Nanobody design against a DUF1540 domain-containing protein

Target sequence: MRTLLQMPAIRECAATACSFNDGGCHAPAVTVASAGDTASCATFVESSVRGGIADVTGTVGACARTQCVHNTNLACTAKSVEIGPGATVSDCLTYQPA

Starting nanobody: EVQLVESGGGLVQPGGSLRLSCAASGRTSSVRAMGWYRQAPGKGRELVAGIHVIGNRAGYADSVKGRFTISRDNAKNTLYLQMNSLRPEDTAVYYCAFHDLRYGGGYPDFKVYWGQGTLVTVSS

Computed backbone of the complex, before any changes:
């Protein structure tokens, strides 16, 4: 069994409309998916109900954007991830095409 | 370092239009995304619109879709926000932000540069 890298923390999330965002992401883990030419947080939820766990910093648990240099076996190997504006309000700004 | 200066704010009647500008100076070659944020009195700062440098695609908060348009002029290093059909709830201080990502020494380093803001007041 190969030791996997620790899931990267979401260092900053500028998607202020997301129910998991309260001074940062509080969803325990998020999934990143393809978004046109880039990638976006597929866990983004806009709701009147606040989500997440207050003392938890979100991490990237899976990434479907296989063109990213940080993607290994649908896992993100970046040190940390920033979510912010792009083609969606919740694009992965750490995305780097190979 | 990147320095940002917003301009174009002012007082406008409901249904009116304004165009905000954000002039950037300094090194912007590692900027990954640009956005407009706003902060109304007593509220938190919220993302209004953004452009991702990869693919050069724009995204908008639901509250402004169809009314606001973000654009950039690479030659002038300037970000714009065209605001049409303005409503009283659009009243806020508007900030531009540049999201910078550098791979110095093999480590990504994220930094967000902010302008000082420009006030938009929508009132009859």
């Amino acid at each position: 069994m190969r030791t996997l890298l620790q899931m990267p923390a979401i260092r900053e999330c500028a998607a202020t409309a997301c129910s998991f965002n309260d001074g940062g992401c509080h969803a325990p883990a998020v999934t990143v998916a393809s978004a046109g030419d880039t990638a976006s947080c597929a866990t983004f939820v806009e709701s009147s109900v606040r989500g997440g766990i207050a003392d938890v910093t979100g991490t990237v648990g899976a990434c479907a954007r296989t063109q990213c240099v940080h993607n290994t076996n649908l896992a993100c190997t970046a040190k940390s991830v920033e979510i912010g504006p792009g083609a969606t309000v919740s694009d992965c700004l750490t995305y780097q095409p190979a | 370092e990147v320095q940002l200066v917003e301009s174009g704010g002012g007082l406008v009647q409901p249904g009116g239009s304004l165009r905000l500008s954000c002039a950037a100076s300094g090194r912007t070659s590692s900027v990954r995304a640009m956005g407009w944020y706003r902060q109304a009195p007593g509220k938190g700062r919220e993302l209004v619109a953004g452009i991702h440098v990869i693919g050069n695609r724009a995204g908008y908060a639901d509250s402004v879709k169809g009314r606001f348009t973000i654009s950039r002029d690479n030659a002038k290093n300037t970000l714009y926000l065209q605001m049409n059909s303005l409503r009283p709830e659009d009243t806020a201080v508007y900030y531009c932000a540049f999201h910078d990502l550098r791979y110095g020494g093999g480590y990504p380093d994220f930094k967000v540069y902010w302008g000082q803001g420009t006030l938009v007041t929508v009132s009859s």

Residues are numbered sequentially along each chain, without an antibody numbering scheme. Every structure and effect described here comes from a computed prediction of the interface, and none is measured.

The site consists mostly of target loops. Binder Ala33, Leu47 and His99 surround target Pro85, while CDR2 lies along target Gly86 and Ala87 and reaches Thr38, Tyr95 and Pro97. Binder Arg32 hydrogen-bonds to the backbone of target Leu93 and Tyr95, and CDR3 meets target Arg11, His70 and Glu82. Each trial edits the template, meaning the best binder so far.

Trial 1. G55I is predicted to be harmful. Gly55 in CDR2 only grazes target Asp37, and with isoleucine there the binder has no reliable placement. A β-branched side chain may restrict the loop's shape. The starting design remains the template.

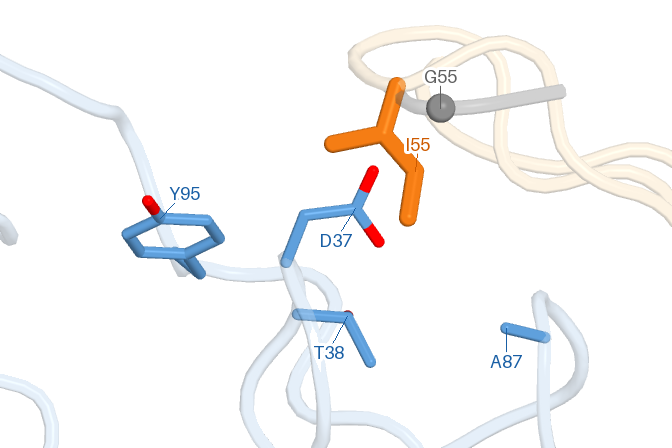
G55I near target Asp37, Thr38, Ala87 and Tyr95, with the old side chain gray, the new one orange and target residues blue. Each close-up shows one of several predicted models, with close polar atoms joined by dashes; a bond that most other predictions lack is treated as absent in the text.

Trial 2. With G50T and A58L, the modelled interface deteriorates. In CDR2, Gly50 lightly touches target Pro85 and Gly86, and Ala58 brushes target Gly86 and Ala87. The variant's pose is uncertain, so crowding beside this loop is only a possible cause. Neither edit is kept.

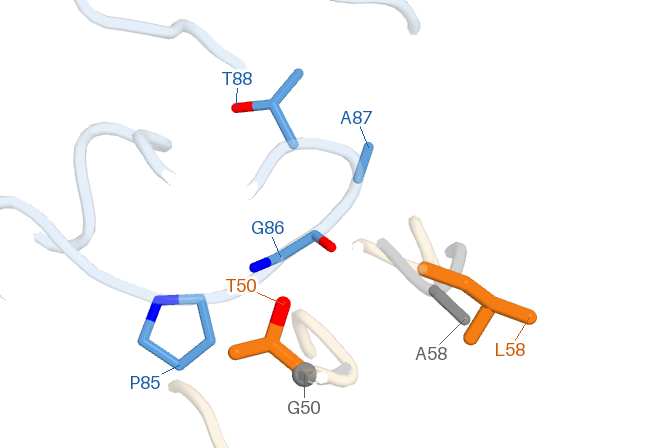
G50T and A58L laid onto the template's pose, beside target Pro85, Gly86, Ala87 and Thr88.

Trial 3. F110W with V112G is expected to hurt. Phe110 in CDR3 rests against target Glu82 and Thr94 and hydrogen-bonds through its backbone to target Arg11, while Val112 skims target Glu12 and Glu82. No dependable complex emerges, perhaps because the indole is too large or glycine loosens the loop. Both edits are dropped.

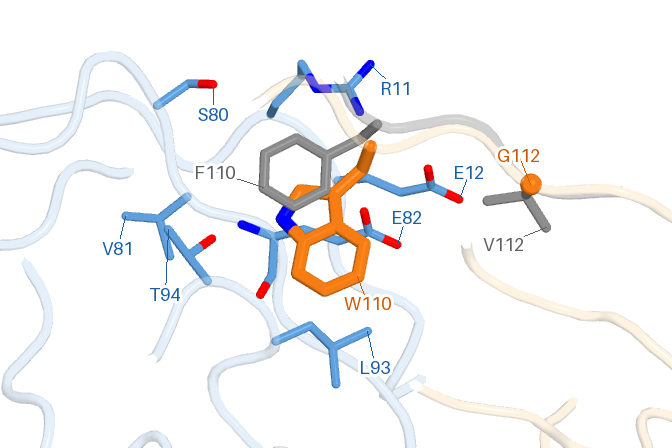
F110W and V112G laid onto the template's pose, near target Arg11, Glu12, Glu82 and Thr94.

Trial 4. G35Q and R57N together are predicted to diminish binding. Gly35 in CDR1 just reaches target Pro85, and Arg57 in CDR2 lies against target Ala87. The edited binder cannot be placed with confidence. Glutamine may be too long, or asparagine too short to replace arginine's packing. The template stands.

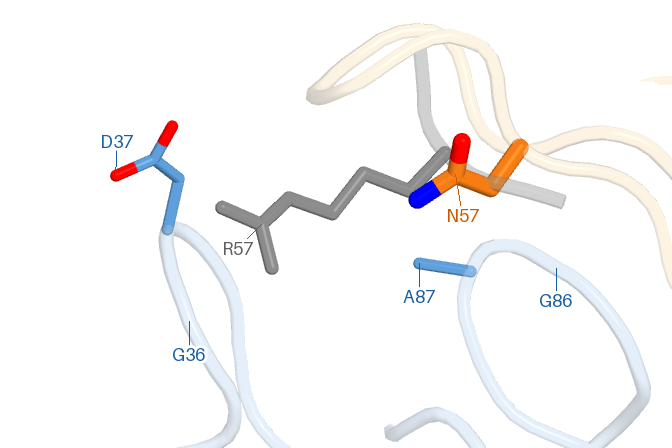
R57N with target Gly36, Asp37, Gly86 and Ala87.

Trial 5. H52Y with G59F is expected to reduce affinity. In CDR2, His52 sits against target Thr38, Gly86 and Asp91, and Gly59 shares a backbone hydrogen bond with that same Gly86. Larger rings could obstruct this close approach, although the variant's position is too uncertain to tell. The pair is discarded.

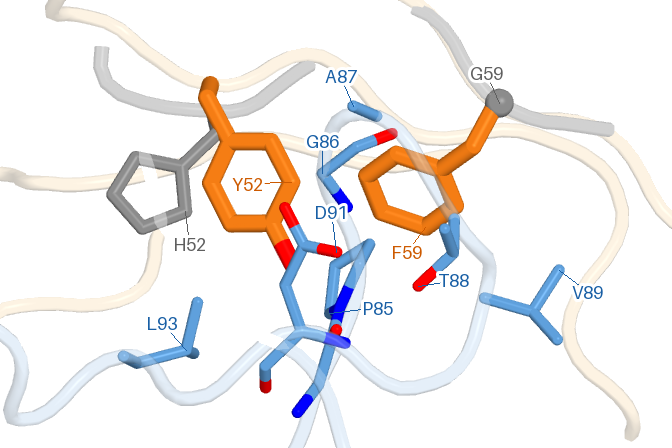
H52Y and G59F laid onto the template's pose, around target Pro85, Gly86, Ala87 and Asp91.

Trial 6. I54L with G55N is predicted to be harmless, with about no net change. Ile54 in CDR2 contacts target Thr38, Tyr95 and Pro97, whereas Leu54 finds no consistent partner and Asn55 only brushes target Asp37 and Thr38. Binder Tyr107 gains packing against target Lys79, and binder His52 loses target Asp91. The gain may offset the losses. The template is unchanged.

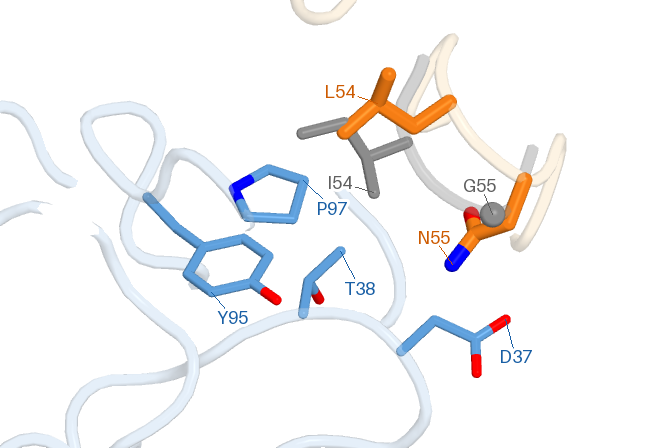
I54L and G55N beside target Asp37, Thr38, Tyr95 and Pro97.

Trial 7. After G55Q and Y103S, the modelled interface deteriorates. Gly55 has little contact to lose, but Tyr103 in CDR3 both packs against and hydrogen-bonds to target His70. Serine probably cannot reach as far, yet the variant has no settled pose and either edit could be responsible. Neither is carried forward.

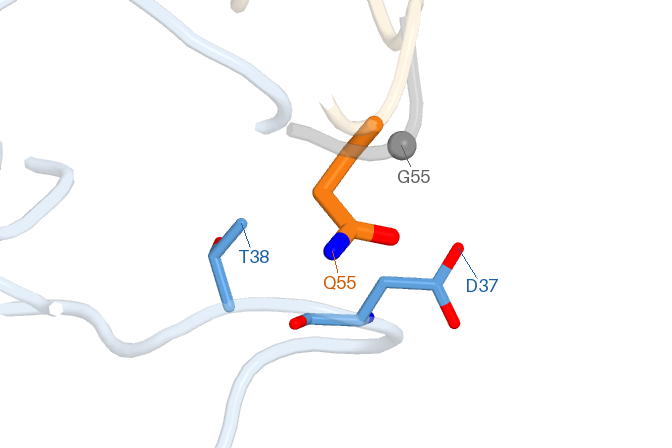
G55Q laid onto the template's pose, near target Asp37 and Thr38.

Trial 8. G35Y with R57G is predicted to be harmful. The edits put a large ring where Gly35 grazes target Pro85 and remove the side chain resting on target Ala87. No reliable pose results. As in trial 4, excess bulk at binder position 35 cannot be separated from the loss of Arg57. Both edits are dropped.

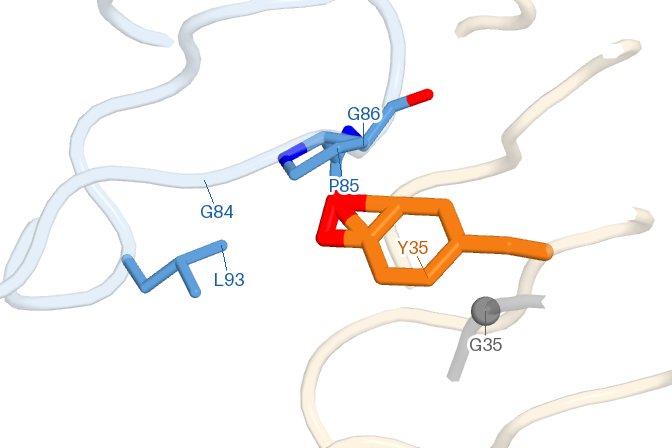
G35Y with target Gly84, Pro85, Gly86 and Leu93.

Trial 9. G59R and F110Y together are expected to hurt. Arginine adds a long, charged side chain where Gly59 bonds to the backbone of target Gly86, and tyrosine adds a hydroxyl to the ring lying on target Glu82 and Thr94. Either might disturb a close fit, but the new contacts cannot be established. The template stays.

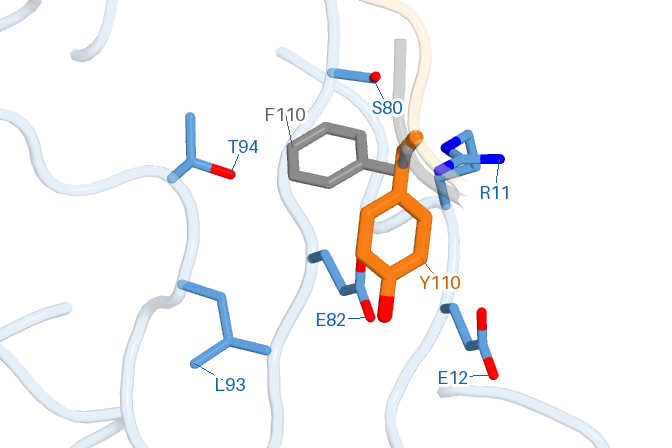
F110Y laid onto the template's pose, near target Arg11, Glu82, Leu93 and Thr94.

Trial 10. H99R is predicted to diminish binding. His99 in CDR3 hydrogen-bonds to target Glu82 and nestles against target Pro85 and Leu93. Arginine could in principle pair with the glutamate, but the binder loses its defined placement, suggesting that fit matters more than charge here. The edit is not kept.

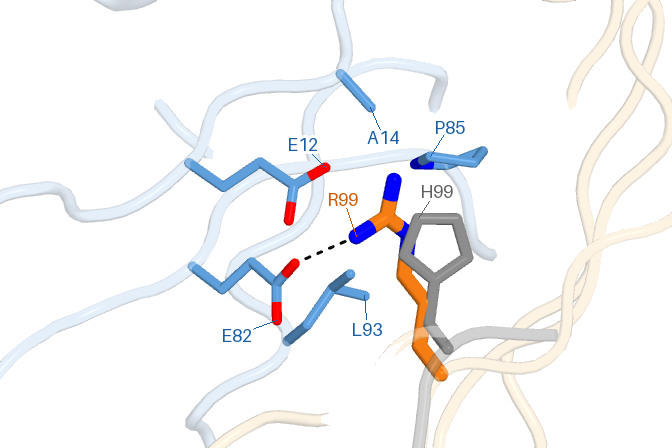
H99R among target Glu12, Ala14, Glu82, Pro85 and Leu93.

Trial 11. With I51M, the modelled interface improves. Ile51 in CDR2 lightly touches target Pro85 and Gly86, and methionine grazes only Gly86. Elsewhere, binder Tyr107 gains packing against target Lys79, while binder Phe110 loses target Thr94. These contacts do not clearly explain the gain, which may be indirect. Met51 enters the template.

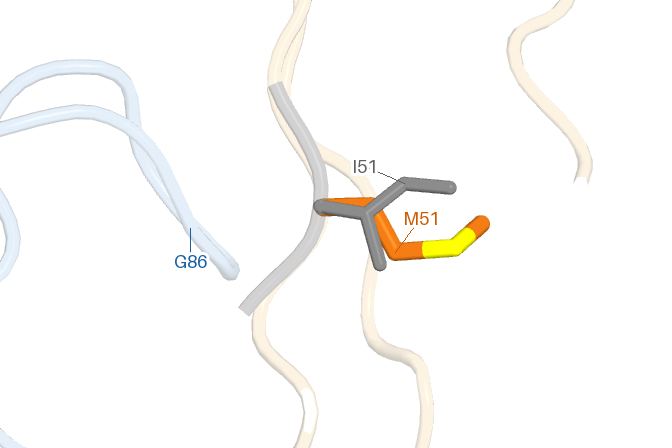
I51M beside target Gly86.

Trial 12. G35N with I54L is predicted to boost binding greatly. Where glycine hardly reaches target Pro85, Asn35 packs against it and hydrogen-bonds to its backbone. Leu54 keeps isoleucine's contacts with target Tyr95 and Pro97 but gives up Asp37 and Thr38. Binder Met51 and Gly59 gain backbone-to-backbone hydrogen bonds with target Gly86 and Ala87, respectively, and binder Arg57 meets target Gly36. In exchange, binder Arg32 loses its bond to target Gln96, and binder Ala33 and Tyr37 leave target Leu93 and Ala14. Asn35 is the likelier driver, since I54L brings no net gain in trial 6 and a short amide may fit where glutamine and tyrosine might not. Neither edit is tested alone, however. Both join the template.

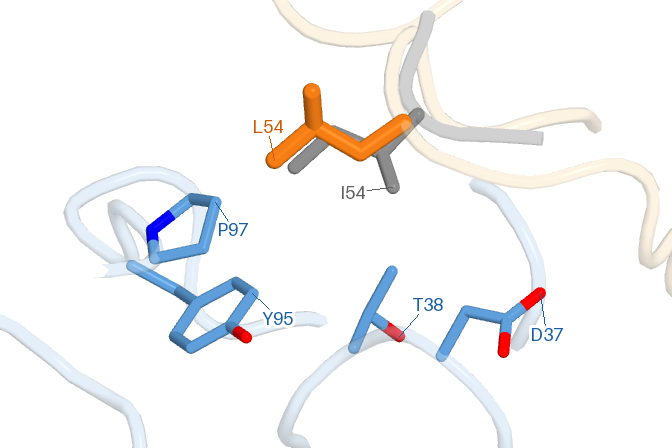
I54L with target Asp37, Thr38, Tyr95 and Pro97.

Trial 13. G59A with Y107N is expected to reduce affinity. Ala59 trades glycine's backbone bond with target Ala87 for packing against target Thr88 and Val89. In CDR3, Tyr107 spreads across target Arg11, Lys79 and Ser80, whereas Asn107 touches and hydrogen-bonds to Lys79 alone. Binder His52 shifts from target Asp91 to Gly86 and Ala87, and binder Tyr103 bonds to target His70, but binder Arg32 and Leu101 lose packing against target Leu93 and Glu82, respectively. The new contacts apparently do not repay the losses, and the template is retained.

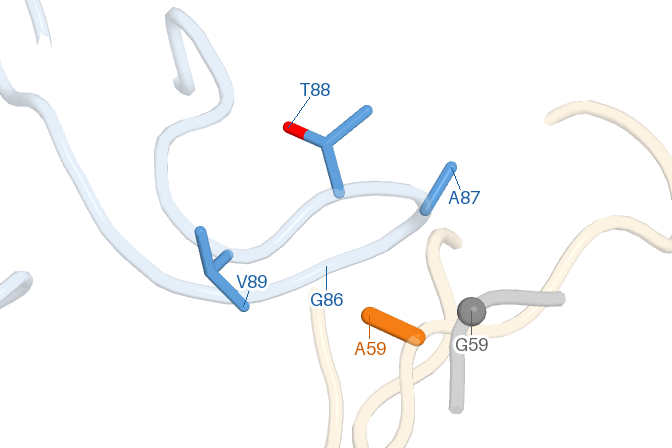
G59A along target Gly86, Ala87, Thr88 and Val89.

Trial 14. L54P is predicted to be very harmful. Leu54 lies against target Tyr95 and Pro97, and proline leaves the binder without a dependable pose. Since trial 6 tolerates losing this packing, proline's rigid backbone and missing amide hydrogen are the more plausible cause, perhaps distorting CDR2. Leu54 stays.

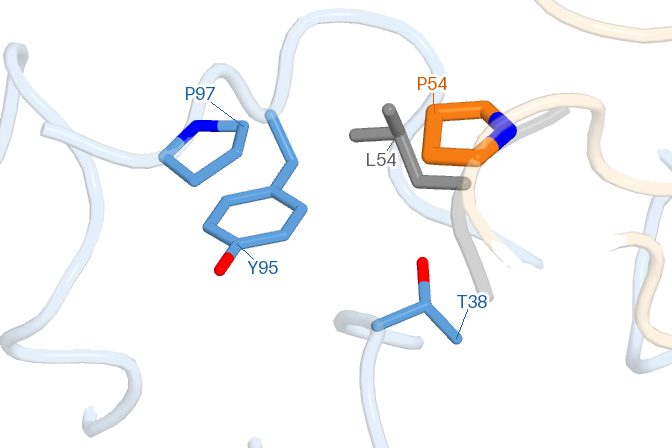
L54P near target Thr38, Tyr95 and Pro97.

Trial 15. M51V with H99N is expected to enhance affinity. Val51 preserves methionine's backbone bond with target Gly86. His99 in this template rests on target Pro85 and Leu93, while Asn99 keeps the Leu93 contact and hydrogen-bonds to the Pro85 backbone. A compact donor seems to suit this spot better than histidine or the long arginine, though valine may also contribute. Both edits are carried forward.

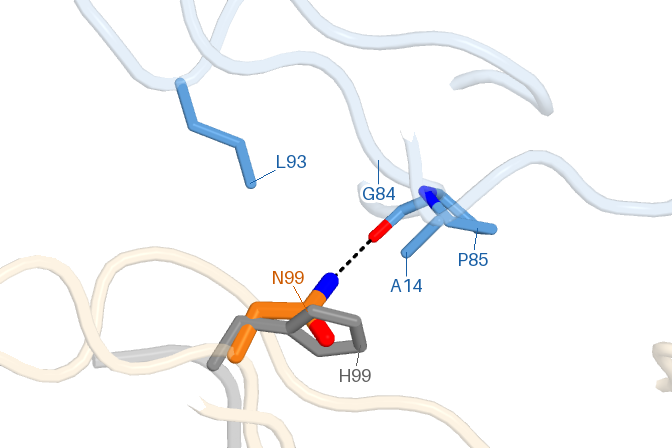
H99N with target Ala14, Gly84, Pro85 and Leu93.

Trial 16. With R57F and F110Y, the modelled interface deteriorates sharply. Phe57 retains arginine's contact with target Gly36 and adds Ala87 and Thr88. Tyr110 keeps phenylalanine's packing against target Glu12, Glu82 and Leu93 but loses Ala14. These modest shifts do not explain so large a drop. Removing a positive charge or burying a hydroxyl might be costly. Neither edit is kept.

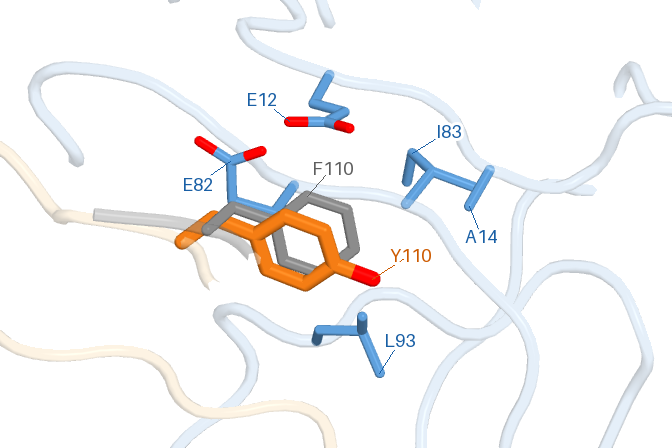
F110Y among target Glu12, Ala14, Glu82, Ile83 and Leu93.

The best design overall comes from trial 15. It differs from the start by G35N, I51V, I54L and H99N, and its modelled interface is far better and confidently placed.

Final sequence: EVQLVESGGGLVQPGGSLRLSCAASGRTSSVRAMNWYRQAPGKGRELVAGVHVLGNRAGYADSVKGRFTISRDNAKNTLYLQMNSLRPEDTAVYYCAFNDLRYGGGYPDFKVYWGQGTLVTVSS

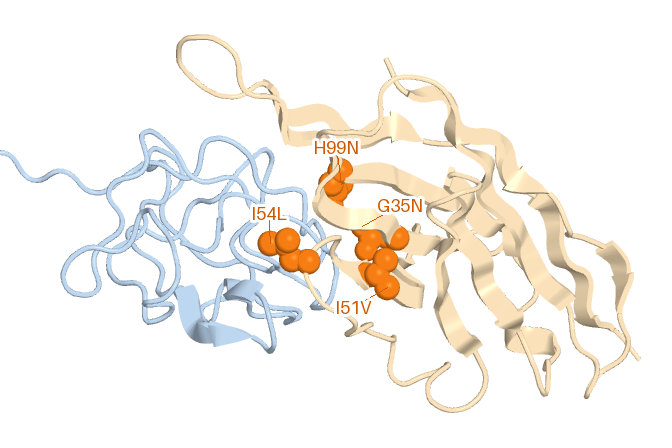
The whole final complex, with the target pale blue, the binder pale orange and side chains that differ from the start as orange spheres.

The predictions favor a binder that hydrogen-bonds to the target backbone from Pro85 to Ala87. Short amides at binder positions 35 and 99 bond to Pro85, while the backbones of binder Val51 and Gly59 pair with Gly86 and Ala87. Methionine also serves at 51, whereas no variant replacing Gly59 holds up. Around this core, the favored design has an aliphatic residue at 54 against target Tyr95 and Pro97, tyrosine at 107 across target Arg11, Lys79 and Ser80, and phenylalanine at 110 joining binder Leu101 on target Glu82 and Leu93. Binder Arg32, His52 and Arg57 supply further packing.

The clearest things to avoid, each predicted to hurt alone, are proline at 54, isoleucine at 55 and arginine at 99. Long or bulky side chains at 35, larger rings at 110 and replacements for Gly59 or Arg57 also look unfavorable, though that evidence comes only from paired edits.